User: The target is a Burkholderia thioesterase family protein.

Target sequence: MSGACVEIPVDISSRFNVLGYPNGGYLTRLAAETLGGRSAHPDLLSINASFLGHPVSGPATARIIDFGSTKSLSRATLSLMQDGDLKAFYVATFTDFSRTTGASASHCAGPQLPVTPYHACVRIDTLAFPDPMRSFISQFNLRLAPGVLQNSVPESTATIEGWISLEDEASSTLASLALFADAFPPPIYNIIDRTEWQSVPTIEYAVHVKANPGPGPIHARFLTKEVRNGLLVIDGELRDMDGRLVAESRQLAKFRGTFGTPSRAS

Starting minibinder: MIFSEKEMEEAVEKIRENPGYLDEFIEELKERSKKFLKENPEEKLIVRSIAQLIDLLEDFPKQWENIMEVLKKIMREINER

Predicted complex (target, then binder):
């Protein structure tokens, strides 16, 4: 029956656990892969997540409602259920990039910012993290631009820039862009006093895919424009090695921390 | 040190006996973690991980036992240095 709810089993891998829980970007990739395997159109165009709880690795259920297809689009929802609880809710759209037509224009918002070259970026030191965090970070070849997270100095901005790939994969998939866009430190950490308490838990997460990436690692830049009453947005741009914009992301998150807290005499 | 393994085990038992103790534990964890960070600024990444776990305790208290198990692992790492 068109529009009927279908429930299928899924397995939540422990590979991308962070602090004992599957990472939100991985859960989003899992949802995109699950929906993509059932979609009339092959290419992830967008996926939007609401994170409502924290599942654990192991068996779970995807409750899917298929909204049908037009000539160019397929749309569906996925409710990620575990132990009777709704853990995450997704809305996704698929298309076929090989069959899309129409006008194109680049740089509509002005010139691209310069990209820090891959070889100028420095691989994150995974040994500096506790083991429950290190196991997640070690799944990636994550390299940050020079100066990022170095110091909380007055001229620093709430930006993060770097390159990412999976250690064991030669190419990125469209669903992997959702994993990558949630694998970087939050940009607000670039302007926070190093001795201060902070965390940035994600509420909502969206990825809008622009093109199939070419081979090689993915460049990403993330920006937060403001923090207001303990809430912030992280805007991301992902580009392949050829400089093509392959995805945009947005997170809505809480911010639990302080700004401008002076160093105390110690 | 933030909490010893013995202190963590005692906290787990106290929360099992009285779920309201979870709020007291969270406040003590915040206090001790802030002091630890002030005394050990090079350990910022460990304290950031603890802050994320505190968020989980506050936002999803029904999952507290799993979160405490992860906290125990981190405390063990700190204590073994």
């Amino acid at each position: 029956m068109s529009g009927a709810c279908v429930e299928i089993p899924v397995d939540i891998s422990s590979r991308f656990n962070v602090l004992g829980y599957p990472n939100g970007g991985y859960l989003t990739r899992l949802a995109a892969e699950t929906l993509g395997g059932r979609s009339a159109h092959p290419d992830l165009l967008s996926i939007n997540a609401s994170f409502l709880g924290h599942p654990v690795s192991g068996p779970a259920t995807a409750r899917i409602i298929d909204f049908g297809s037009t000539k160019s689009l397929s749309r569906a929802t996925l409710s990620l259920m575990q132990d009777g609880d709704l853990k995450a809710f997704y809305v996704a759209t698929f298309t076929d990039f090989s069959r899309t037509t129409g006008a194109s224009a680049s740089h509509c918002a002005g010139p691209q910012l310069p990209v820090t070259p891959y070889h100028a970026c420095v691989r994150i030191d995974t040994l500096a993290f506790p083991d429950p965090m290190r196991s997640f970070i070690s799944q990636f070849n994550l390299r940050l631009a020079p100066g990022v997270l170095q110091n909380s100095v007055p001229e620093s901005t709430a930006t993060i820039e770097g390159w990412i790939s999976l250690e064991d994969e030669a190419s990125s998939t469209l669903a992997s862009l959702a994993l990558f866009a949630d694998a970087f430190p939050p940009p607000i950490y670039n302007i926070i006093d190093r001795t201060e308490w902070q965390s940035v838990p994600t509420i909502e997460y969206a990825v809008h895919v622009k093109a199939n990436p070419g081979p090689g690692p993915i460049h990403a830049r993330f920006l937060t424009k403001e923090v207001r009453n303990g809430l912030l947005v992280i805007d991301g741009e992902l580009r392949d090695m050829d400089g093509r914009l392959v995805a945009e992301s947005r997170q809505l998150a809480k911010f639990r921390g302080t700004f401008g807290t002076p160093s105390r005499a110690s | 040190m933030i909490f010893s393994e013995k202190e963590m085990e005692e906290a787990v038992e106290k929360i099992r006996e009285n779920p309201g103790y979870l709020d007291e534990f969270i406040e003590e964890l915040k206090e001790r973690s802030k002091k630890f960070l002030k005394e050990n600024p090079e350990e910022k990444l460990i304290v950031r991980s603890i802050a994320q776990l505190i968020d989980l305790l506050e936002d999803f208290p029904k999952q507290w036992e799993n979160i405490m198990e992860v906290l125990k692992k981190i405390m063990r790492e700190i204590n073994e240095r």

Expert: All structures and effects discussed here are computational predictions, not measurements.

User: I'm planning to introduce Q63->R and N66->Q into the binder. What happens to binding?

Expert: Predicted binding decreases sharply. Originally, loop residue Q63 hydrogen-bonds to the target's H54 backbone, and N66 in helix 4 to its Y21. The mutant has no reliable pose. Longer side chains may disrupt those bonds, but neither swap is isolated.

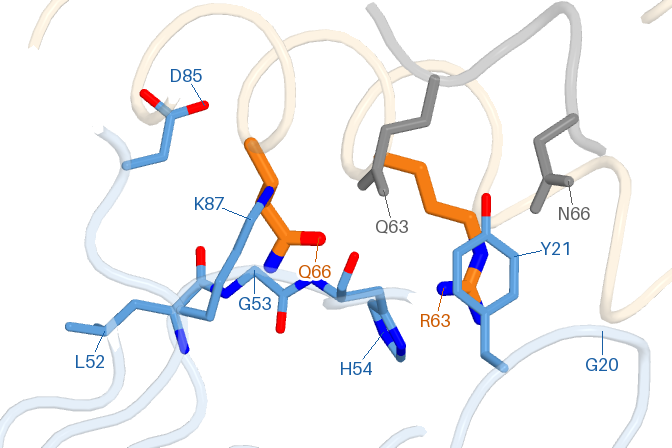
Q63->R and N66->Q overlaid on the parent's pose, with old side chains gray, new ones orange and target residues, including Y21 and H54, blue. Dashes in these pictures mark polar contacts in a single prediction; the discussion ignores those that don't recur across predictions.

User: What is the expected effect of L37->H with S49->I?

Expert: They are expected to diminish binding greatly. L37 in helix 2 rests against target T195 and E196, and S49 in helix 3 against target L19. No dependable complex emerges, perhaps because histidine is too polar or isoleucine too bulky.

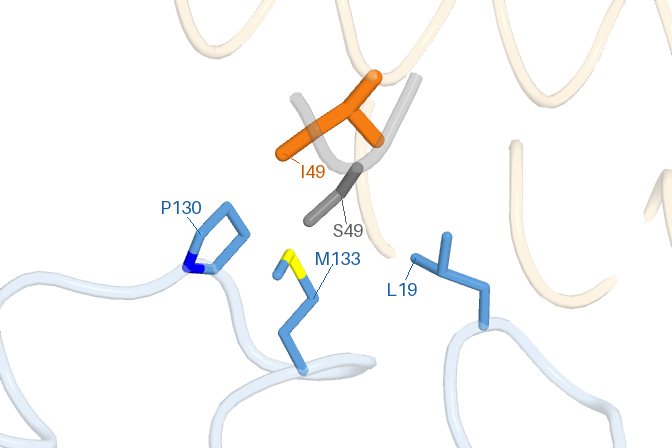
S49->I near target L19, P130 and M133.

User: Claim: the I67->L mutant binds better than the parent sequence. Agree or disagree?

Expert: Disagree; it is predicted to bind worse. Both side chains touch target Y21 from helix 4, but binder L56 loses Y21 and binder S49 loses target L19. Isoleucine's shape may help seat its neighbors.

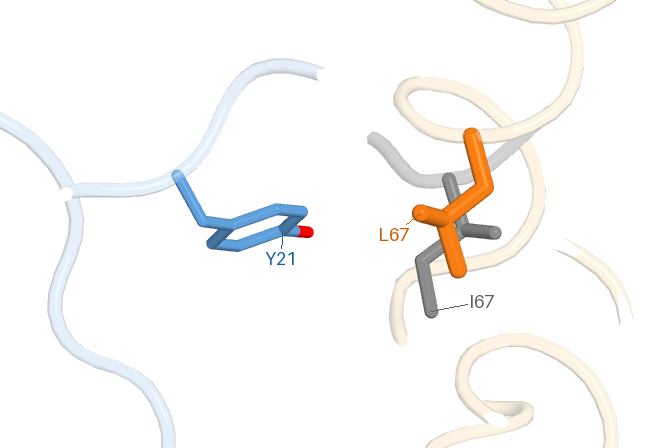
I67->L beside target Y21.

User: What's the binding outcome of I67->R with V70->E?

Expert: A predicted reduction. R67 only grazes the target's Y21, which isoleucine packed against. Position 70, also in helix 4, keeps target L19 but trades P132 for G20. Two charges probably suit this largely nonpolar patch poorly, though their effects can't be separated.

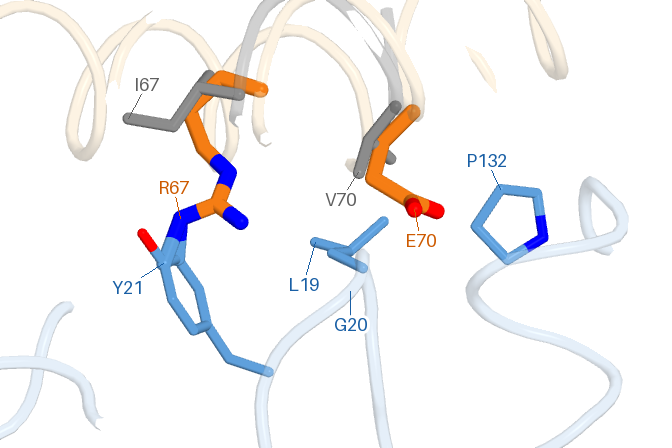
I67->R and V70->E with target L19, G20, Y21 and P132.

User: Will the target be bound less tightly after D59->E?

Expert: No, about equally tightly in the model. D59 in helix 3 forms salt bridges with target K254 and R256. Glutamate keeps only R256, while binder Q63 gains a hydrogen bond to target Y21. Either acid seems adequate, and the parent sequence keeps D59.

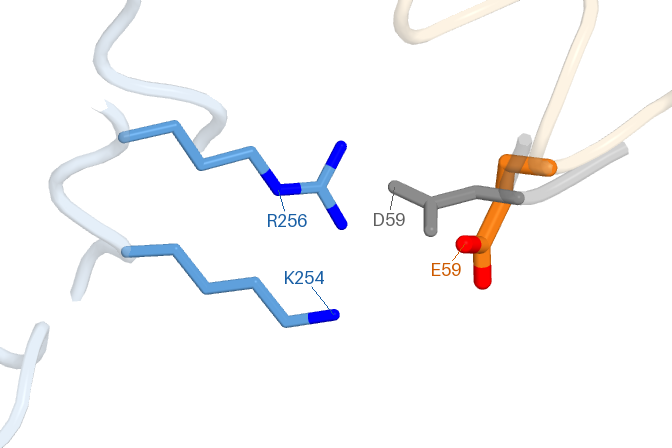
D59->E with target K254 and R256.

User: I'm deciding whether to order E77->R. Does it bind better or worse than the parent sequence?

Expert: Much worse, by prediction, with no trustworthy pose. E77 in helix 4 lies against target P130 and D131, hydrogen-bonds to the D131 backbone and forms a salt bridge with R134. Reversing the charge likely turns that bridge into repulsion, even with acidic D131 nearby.

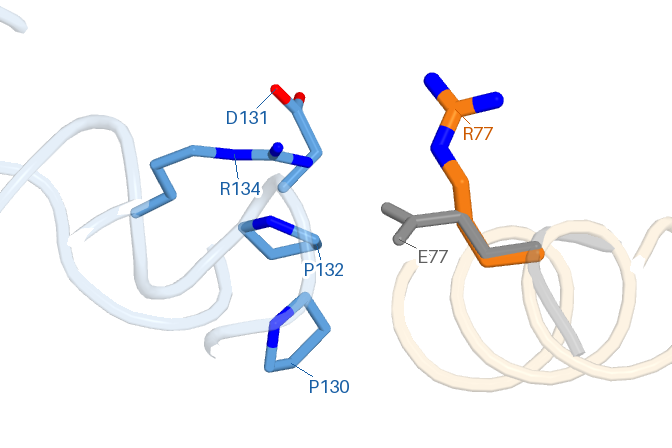
E77->R overlaid on the parent's pose, with target P130, D131, P132 and R134.

User: What happens to binding if I introduce L45->K and Q52->G?

Expert: Modelled binding falls steeply, and the mutant finds no convincing placement. In the parent's helix 3, L45 meets target A128 and F129, and Q52 meets target L19. Lysine brings charge to a hydrophobic surface, while glycine removes a side chain and can loosen a helix. Either could be responsible.

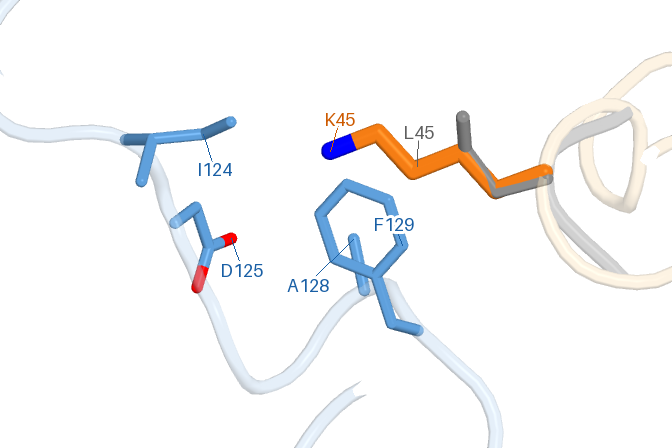
L45->K overlaid on the parent's pose, near target A128 and F129.

User: Briefly, what should I expect from I54->N?

Expert: Expect greatly diminished binding. I54 joins binder S33, K34, V47 and A51 around the target's W197. With asparagine there is no reliable pose, suggesting that the tryptophan needs nonpolar cover from this part of helix 3.

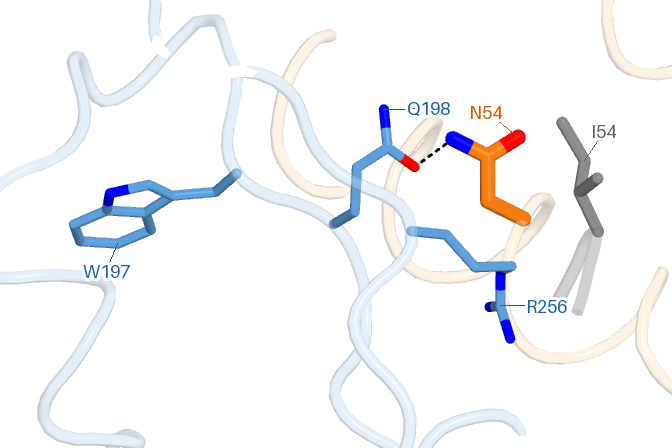
I54->N near target W197, Q198 and R256.

User: Claim: K38->Y with F60->W improves on the parent sequence. Agree?

Expert: Disagree; predicted binding is far worse. K38 in helix 2 makes no stable target contact, while loop residue F60 lies over target L52, G53 and H54. Tryptophan may be too large there, but the mutant's pose is uncertain and tyrosine could also contribute.

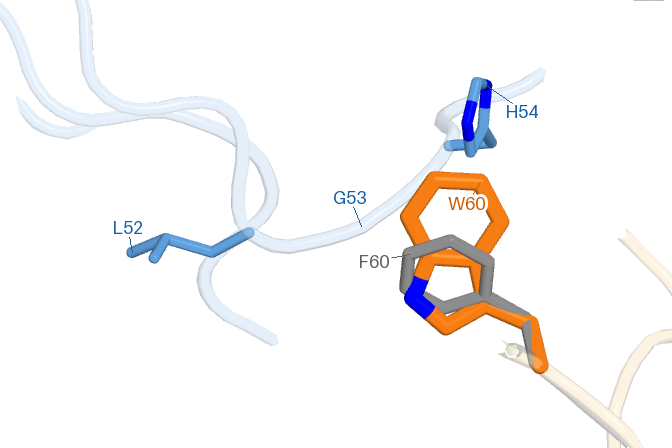
F60->W overlaid on the parent's pose, with target L52, G53 and H54.

User: What's the outcome of L53->V?

Expert: No meaningful shift is predicted. Valine still reaches target L19 from helix 3, so a smaller hydrophobic residue appears sufficient. Nearby, binder S49 moves from target L19 to P130. The parent sequence retains L53.

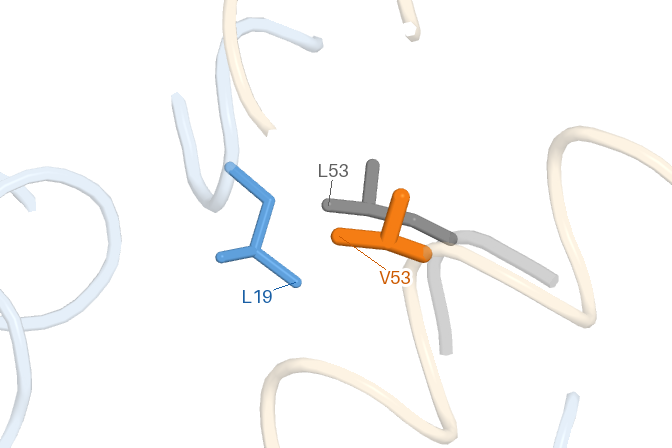
L53->V beside target L19.

User: Will binding be less tight after I50->R?

Expert: Yes, far less tight in the prediction, with no credible pose. I50 in helix 3 only brushes target W197, so lost contact hardly explains it. A long, charged side chain might crowd the tryptophan's site or disturb the binder's own packing.

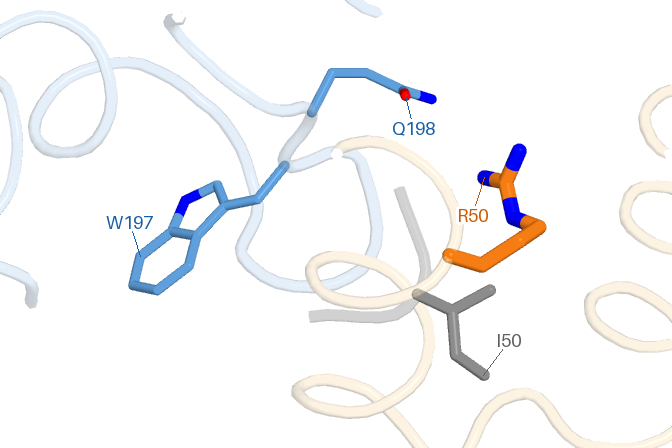
I50->R near target W197 and Q198.

User: Would a mutant with S33->K and Q63->R bind better or worse?

Expert: Worse; computed binding drops heavily and the pose is unresolved. Lysine might crowd target W197, which the small S33 touches from helix 2. Arginine might break Q63's bond to the target's H54 backbone. Both mutants containing Q63->R fare badly, but it never appears alone.

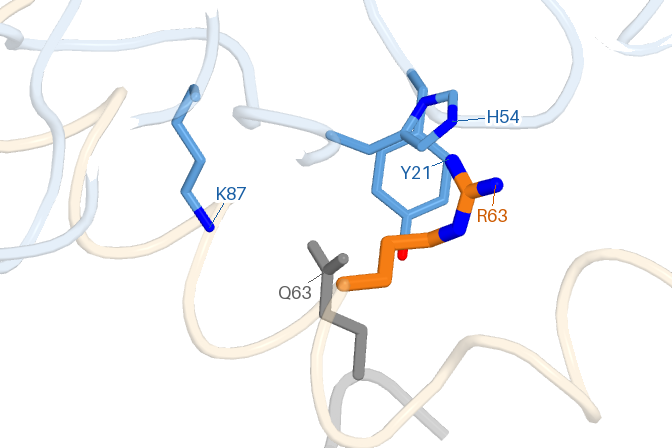
Q63->R overlaid on the parent's pose, with target Y21, H54 and K87.

User: I'm planning to introduce N66->L. What happens?

Expert: Predicted binding increases. Asparagine's hydrogen bond to target Y21 gives way to light contact with target Y21 and V56. Elsewhere, binder K38 gains a salt bridge with target E196, binder K44 bonds to the target's L149 backbone, and binder D59 loses target K254. Leucine's slight contacts explain little, so the gain may come from how the whole binder settles. This mutant becomes the parent sequence.

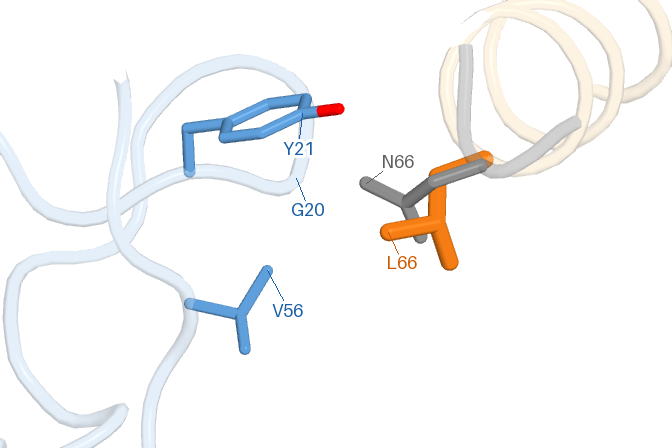
N66->L with target G20, Y21 and V56.

User: What is the expected effect of F60->M with V70->T?

Expert: They are expected to enhance binding. Methionine gives up the target's L52 and G53, keeps H54 and reaches Y21, while threonine preserves valine's contacts with target L19 and P132. Binder Q63 switches its hydrogen bond from target H54 to Y21. Flexible methionine may fit better around that tyrosine, though neither swap earns the credit alone. Both join N66->L in the parent sequence.

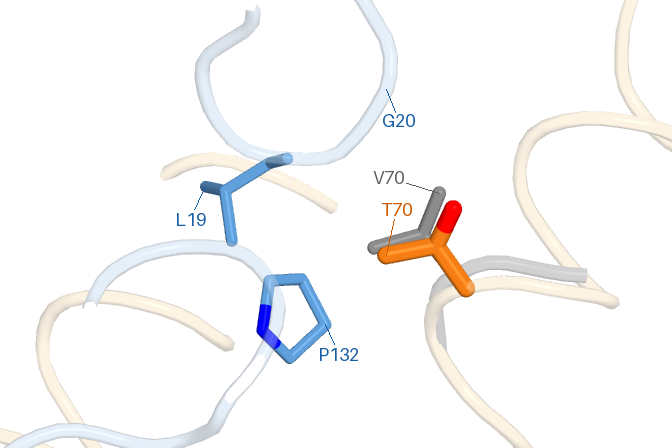
V70->T with target L19, G20 and P132.

User: Claim: L45->F with D55->S binds better than the parent sequence. Agree or disagree?

Expert: Disagree; it's predicted to be about equal. Phenylalanine keeps the target's A128 and F129 and adds L127 and L149. At position 55 in helix 3, serine keeps the hydrogen bond to target S199 but replaces the R256 salt bridge with a hydrogen bond, while binder E58 picks up a bridge to that arginine. Gains and losses may cancel, and neither swap is kept.

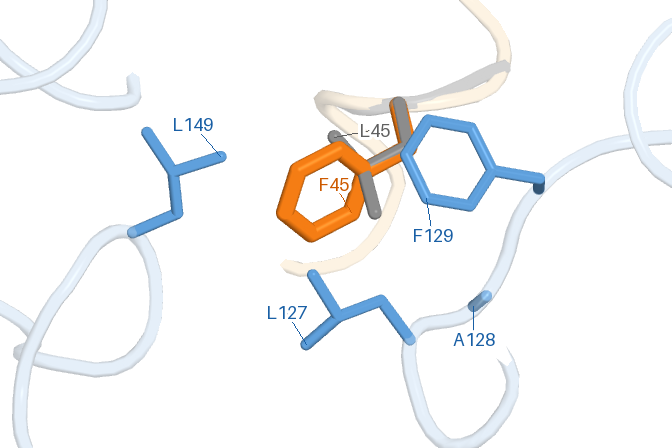
L45->F with target L127, A128, F129 and L149.

User: Which design is best overall?

Expert: The one carrying F60->M, N66->L and V70->T, which has a confidently modelled interface and better predicted binding than the start: MIFSEKEMEEAVEKIRENPGYLDEFIEELKERSKKFLKENPEEKLIVRSIAQLIDLLEDMPKQWELIMETLKKIMREINER

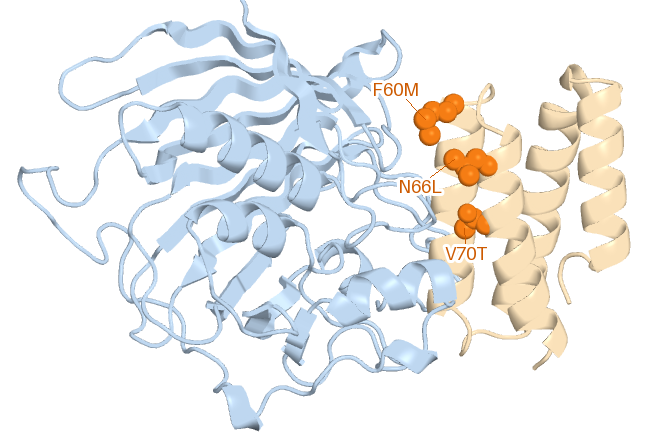
The final complex, with the target pale blue, the binder pale orange and changed side chains as orange spheres.

User: What does this target want from a binder?

Expert: The predictions favor nonpolar cover for the target's W197, L19 and Y21. Around W197, that means keeping binder I54 and nearby I50, with V47 and A51 completing the site. Against L19, binder position 53 accepts leucine or valine. Around Y21, they favor binder I67 and L66, plus M60 when paired with T70. Binder position 45 takes leucine against target A128 and F129, or phenylalanine when accompanied by S55.

They also favor acids facing the target's arginines: binder E77 for R134, and aspartate or glutamate at binder position 59 for R256.

The clearest swaps to avoid are I50->R, I54->N, E77->R and, less severely, I67->L. Added charge at binder positions 33, 45, 63, 67 and 70, and extra bulk at 49 and 60, also look unfavorable, though that evidence comes only from paired swaps.